Reviewing a minibinder for a Streptomyces Panacea domain protein

A tyrosine on a loop stood out at this mostly helical site on the Antitoxin SocA-like Panacea domain-containing protein from Streptomyces. The binder facing it was a helical design of 88 residues. All structures and binding effects described here were computed, and none was measured at the bench.

Target sequence: MLGTIQRLILRTYWAAAKRSYQNGQYADYGSPDWCALPLEDPRKMAGMVAFAELWRRYGDEIAEDLNRQLAHPEPLWQRATPEAFAKVARQFQQQRREAA

Starting binder, which served as the first lead: MRRLRRSEEAVEAEYERTKSRAERLVERLKRSGEDDLAELLEGGMDFAIEEAERMRRGARSEAARIILLQFAVDLIEQIIALVRKVRR

A model of the two together, with the target as the first chain:
Amino acid sequence: MLGTIQRLILRTYWAAAKRSYQNGQYADYGSPDWCALPLEDPRKMAGMVAFAELWRRYGDEIAEDLNRQLAHPEPLWQRATPEAFAKVARQFQQQRREAA
Amino acid sequence: MRRLRRSEEAVEAEYERTKSRAERLVERLKRSGEDDLAELLEGGMDFAIEEAERMRRGARSEAARIILLQFAVDLIEQIIALVRKVRR
């Protein structure tokens, strides 16, 4: 019983993560809510998929905006962590959505 | 800009080390008959590699390349952690 349920979850894990992403059921990659999700929760991987999709769609624009920000001596550019870059990418997407 | 530039080679080296570690873990899982866990880890690696190669093929900015390499490392590490948690 115990190992069987876990094996079933693992076999369908990627499909569940895709559905969670498509349904908007995820936390922003690197956020405290994302970090609090259990490893086996497909919503955790869905947040990583959303991050990758943002960079696939808008990577050039985000990179140019980040390069401008990193030219400043502000603490932001000393942050080379995934959560810092996820935050910048999310703010960029939110600004674009609101401007549309 | 100089500070972001100093990390690209280091991140690429970390990425290659992480891939090699994951590949060795996949081999060990297959030898132990834990094919479900091996398939999960391989799926995560395939996704991470595909995203990294997409960036390299596009000749994208150094910042975007570093971010996606760091993402690929983090993705593989998360899958490794999940595999280790459920392994019994």

Step 1, L40M in the binder's second helix, ranked worse than the start. The leucine had rested against target L10, Y13 and W14, and the mutant could not be placed reliably. Methionine is also hydrophobic, so a branched, less flexible shape may have mattered.

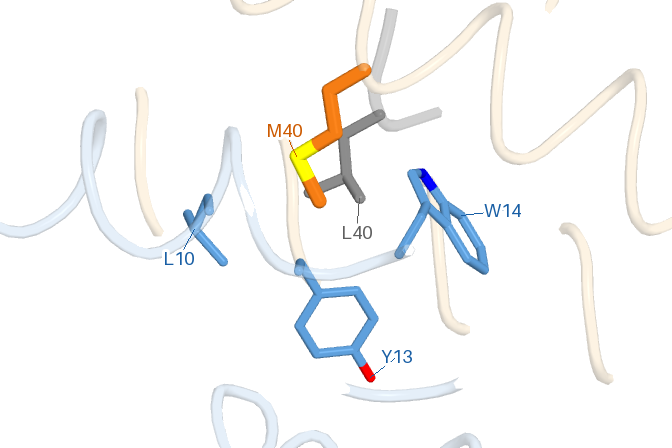
L40M beside target L10, Y13 and W14, with the old side chain in gray, the new one in orange and target residues in blue. Only one of the repeated predictions is pictured each time, with dashes for its possible hydrogen bonds; some don't hold up in repeat predictions, and the text doesn't count them.

In step 2, L82K in the third helix was predicted to impair binding. The leucine had met target L10, Y13, L39 and E40, and no dependable arrangement emerged with lysine. Even with E40 nearby, a charge probably suited this largely nonpolar patch poorly.

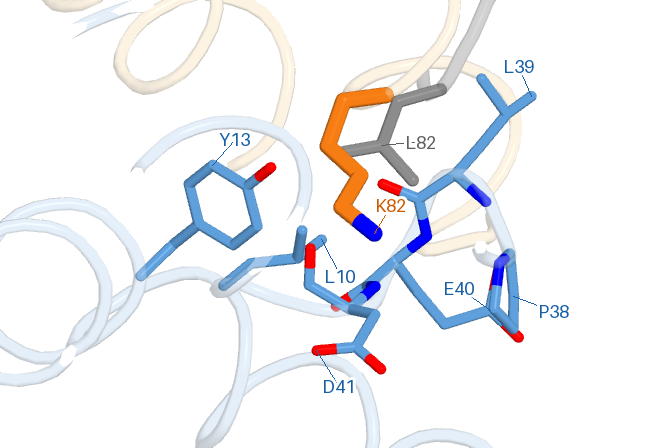
L82K laid onto the earlier pose, near target L10, Y13, L39 and E40.

Step 3 tried I67M+L82A, both in the third helix, for a predicted loss. Binder I67 had leaned on target W55 and F85, and the variant's position was uncertain. Either extra flexibility at 67 or lost bulk at 82 could have been responsible.

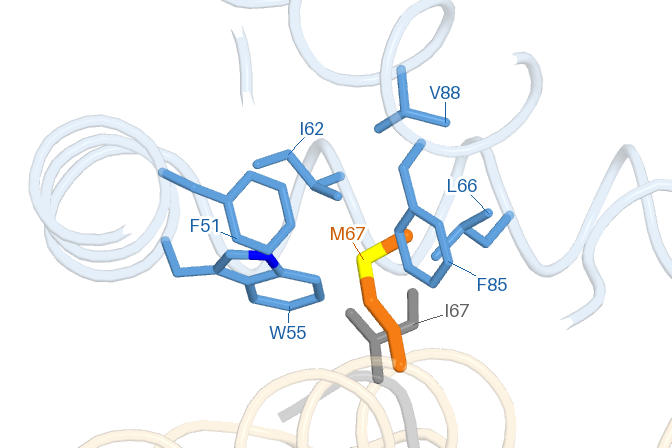
I67M among target F51, W55, L66 and F85.

L4K, in step 4, left the ranking about the same and was not kept. Neither residue at this first-helix position made a lasting contact with the target, which fit the indifference to charge.

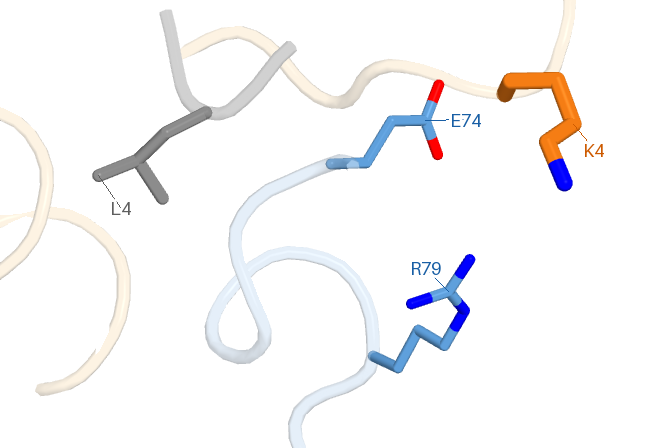
L4K near target E74 and R79, with the old binder laid onto the new pose.

Step 5, D36W in the second helix, was inferior by the score. The aspartate had formed a salt bridge with target R11, which a bulky, neutral tryptophan could not reproduce. That was a plausible cause, although the mutant complex was too uncertain to inspect.

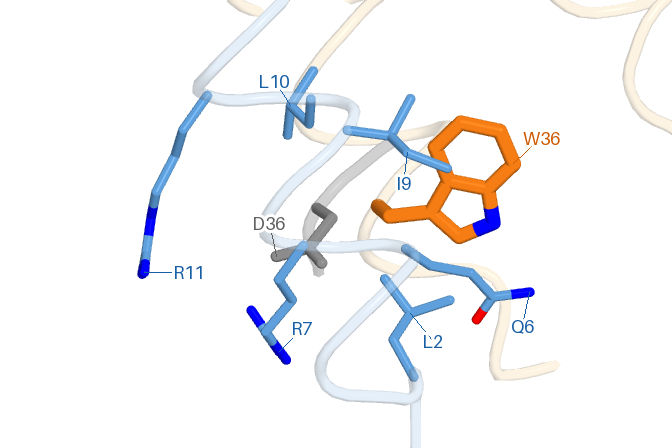
D36W with target L2, R7, L10 and R11.

With A64G, step 6 made no appreciable difference to predicted binding, and the start remained the current lead. The third-helix alanine had grazed target W55, G59 and A63, while glycine brushed only W55. Binder R60 lost its salt bridge to target D60, and binder Q78 its contact with target M48, suggesting that neither was essential.

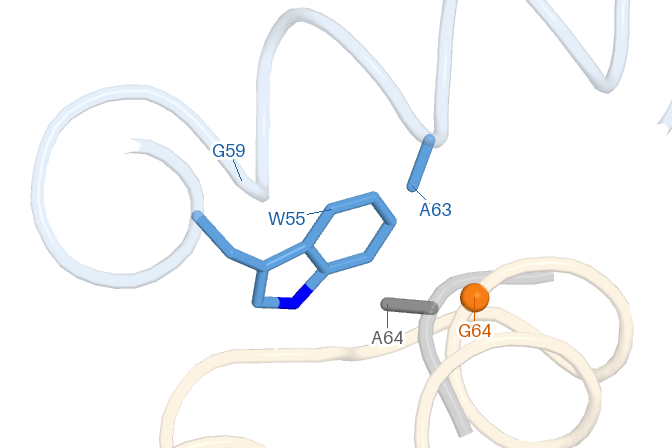
A64G facing target W55, G59 and A63.

Step 7 combined S61E+I67A+F71A and ranked far worse. Binder F71, in the third helix, had sat among target Y29, M48, F51 and A52, whereas the binder's loop residue S61 only skimmed target A63 and N67. No trustworthy complex resulted. Shrinking two large hydrophobic side chains was the likely cost, though the mutations were not separated.

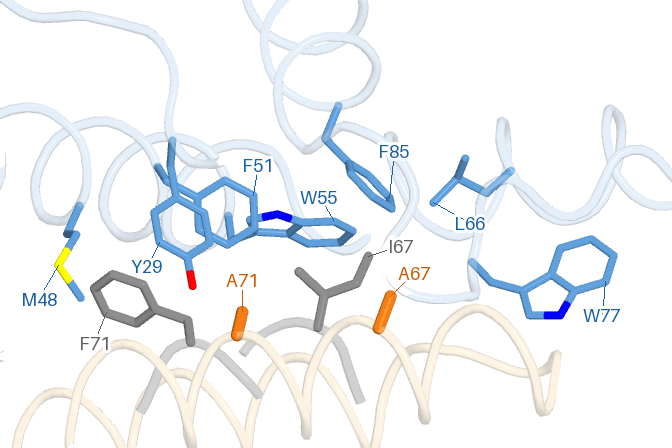
F71A and I67A with target Y29, M48, F51, W55 and F85.

D74F, in step 8, was predicted to diminish binding. This third-helix aspartate had hydrogen bonded to the target's loop tyrosine, Y29. Phenylalanine could not make that bond, which may be why the variant found no clear position.

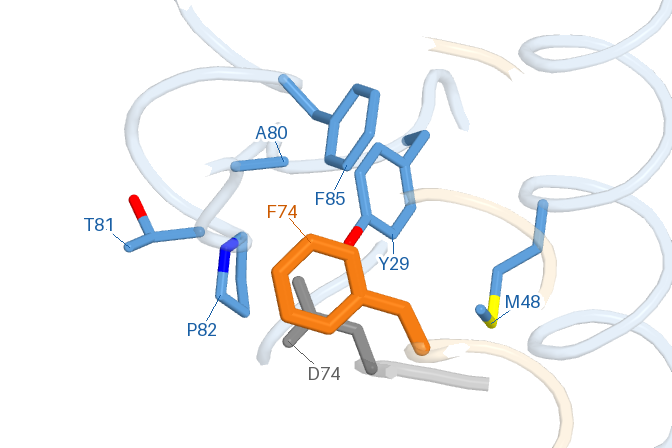
D74F near target Y29, M48 and P82.

Step 9, M1L+L4F+D74S, also ranked worse. Binder M1 and L4 had no consistent target partners, so suspicion fell on the serine, perhaps too short to reach target Y29. With three mutations and an unreliable model, this remained an inference.

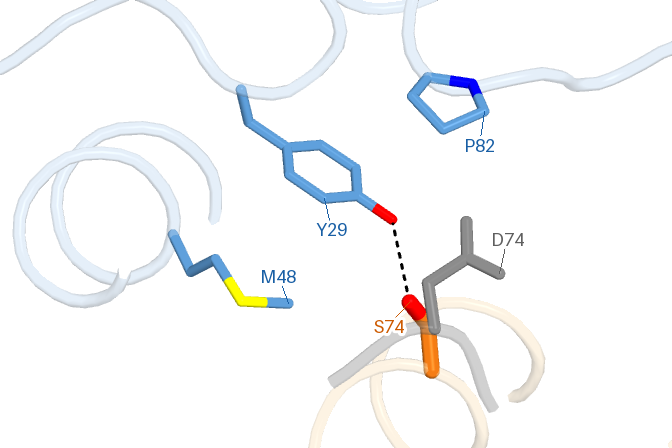
D74S beside target Y29, M48 and P82.

Step 10 introduced A59V+S61E+L82V, a large predicted gain that became the current lead. In the binder's loop, V59 brushed target W55 where alanine had made no regular contact, and E61 settled against target N67. Binder V82 kept only target Y13 of the leucine's partners. The whole binder shifted, bringing its M55 onto target F51 and its I67 onto target A80 and T81. Meanwhile, binder L37, L40 and R54 let go of target L10, W14 and R56, respectively. The new seating may have mattered more than any one side chain, and no single mutation could be credited.

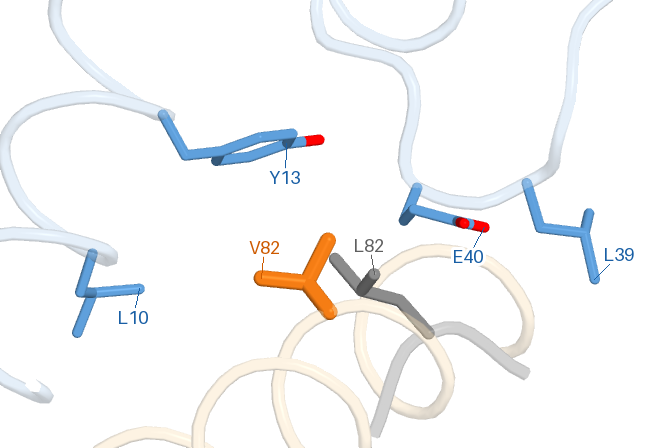
L82V with target L10, Y13, L39 and E40.

E62D+L75I+A81Y, all in the third helix, made step 11 far inferior to that lead by the score. Binder L75 had lain against target M45 and M48, and binder A81 against target L39, while binder E62 had no steady partner. The variant could not be positioned with confidence. Altered branching at 75 or crowding by tyrosine at 81 might have spoiled the fit.

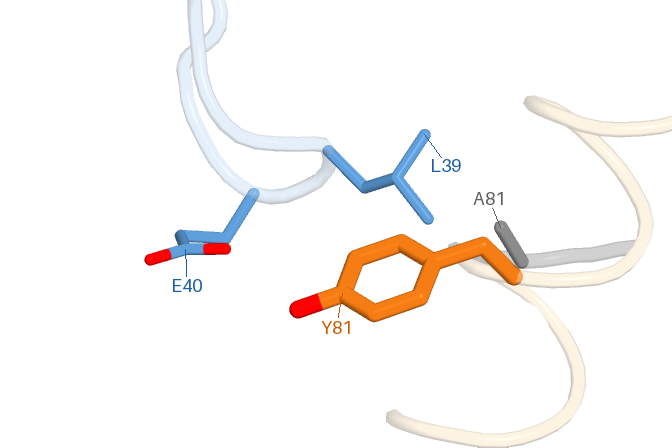
A81Y next to target L39 and E40.

In step 12, S7R+I67V was predicted to improve binding and was carried forward. Where the first-helix serine had made no sustained contact, arginine lay against target A80 and hydrogen bonded to its backbone. Binder V67 retained the isoleucine's contacts with target A80, T81 and F85 and added P82. Both mutations engaged the same stretch of target, and either could have supplied the benefit.

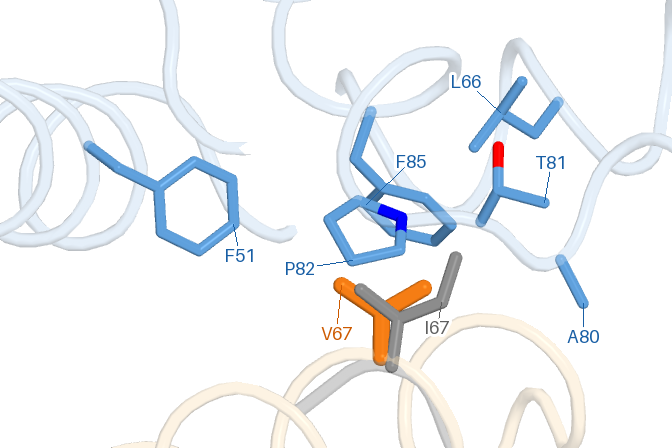
I67V among target A80, T81, P82 and F85.

Step 13, F71M, brought a large predicted loss. Methionine still touched target Y29, M48 and F51, and its backbone still hydrogen bonded to Y29. Only the contact between binder Q78 and target L39 disappeared, so the contacts did little to explain the drop. A rigid ring probably filled the space by the target's aromatics better than a flexible chain.

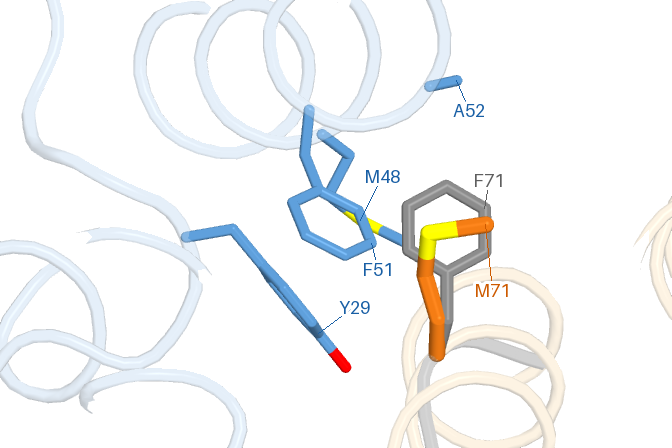
F71M with target Y29, M48, F51 and A52.

Q78V in the third helix, step 14, was predicted to boost binding and joined the current lead. Glutamine had contacted target L39, K44 and M45 and hydrogen bonded to the M45 backbone. Valine made only glancing contact with those residues and with target Y13 and M48. Binder A64, V67 and D74 also parted from target F85, P82 and M48, respectively. The contacts did not account for the gain, though valine may have avoided the cost of burying a polar amide.

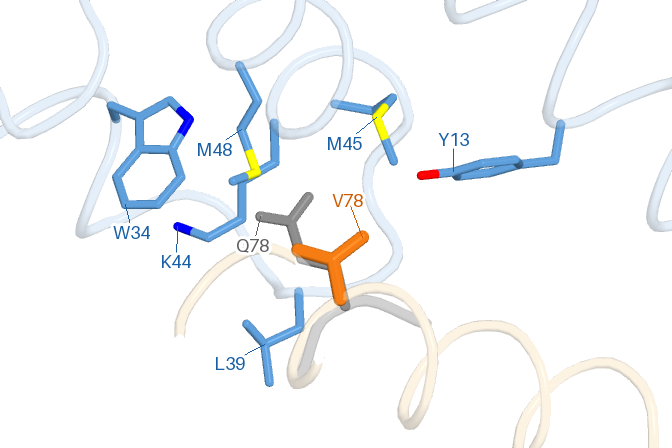
Q78V surrounded by target Y13, W34, L39, K44, M45 and M48.

Step 15 tried E61M+A64Y+F71R, which ranked far worse. Binder E61 had contacted target A63 and N67, and binder A64 had also met target A63. The new complex was poorly defined. Replacing the ring at 71 with a charge was a likely problem given step 13, but the other mutations may have contributed.

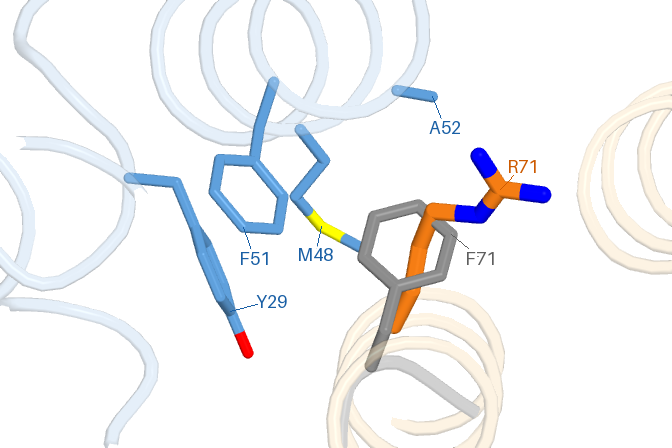
F71R facing target Y29, M48, F51 and A52.

M55R+K85H, in step 16, was predicted to diminish binding sharply. Binder M55, in the second helix, had nestled against target F51, A52 and W55, with its backbone hydrogen bonded to W55, and arginine merely grazed that tryptophan. In the third helix, histidine exchanged the lysine's packing against target E40 for faint contact with target I9 and E40. Binder D36 also lost its hold on target M1, as did binder V59 on target W55. Lost hydrophobic packing or a weaker attraction to E40 could have explained the result.

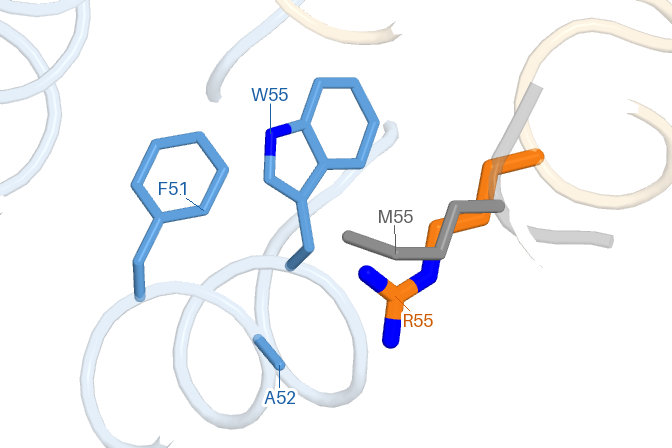
M55R beside target F51, A52 and W55.

Step 17, L4A+L68M, was far inferior by the score. Binder L68, in the third helix, had pressed against target F51 and W55, but methionine held no lasting contact. Binder A4 met target W77, where the leucine had skimmed target A80. The binder shifted, losing the bond from its M55 backbone to target W55, and its E61 and A63 left target A63 and L66, respectively. Losing L68 seemed the likelier cause, since position 4 had tolerated lysine in the starting design, but this was not isolated.

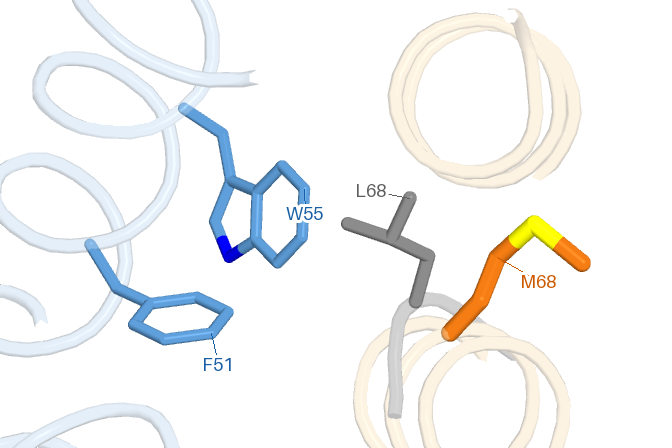
L68M with target F51 and W55.

The best design overall was the lead from step 14. It carried S7R+A59V+S61E+I67V+Q78V+L82V, ranked far better than the start and had a confidently predicted interface.

Final sequence: MRRLRRREEAVEAEYERTKSRAERLVERLKRSGEDDLAELLEGGMDFAIEEAERMRRGVREEAARIVLLQFAVDLIEVIIAVVRKVRR

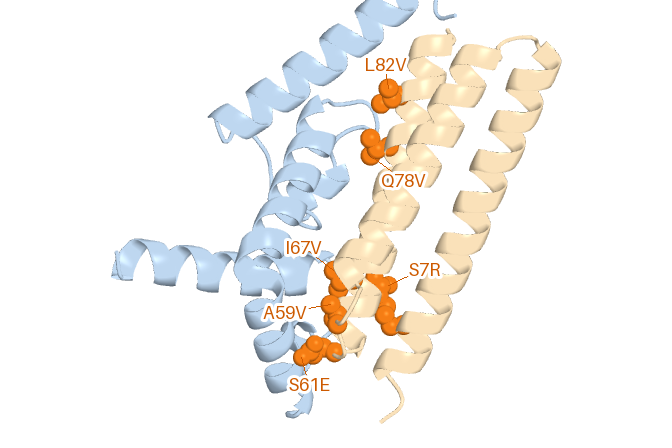
The whole final complex, with the target in pale blue, the binder in pale orange and side chains that differ from the start as orange spheres.

The predictions favored a hydrophobic binder face centered on an aromatic ring at 71, set against target Y29, M48 and F51. Around it, binder M55 and L68 covered target F51 and W55, and binder L75 met target M45 and M48, although these three were changed only in combinations. Single mutations supported leucine at 40, aspartate at 74 for the hydrogen bond to target Y29, and aspartate at 36, which ended up bonded to the backbone of target M1 and L2.

Compact valine was favored over glutamine at 78. Valines at 59, 67 and 82, glutamate at 61 and arginine at 7 were favored as parts of groups. The predictions argued against methionine at 40 or 71, a charge at 82 and large aromatics at 36 or 74. With less certainty, they also discouraged putting arginine into the hydrophobic center or trimming its side chains to alanine.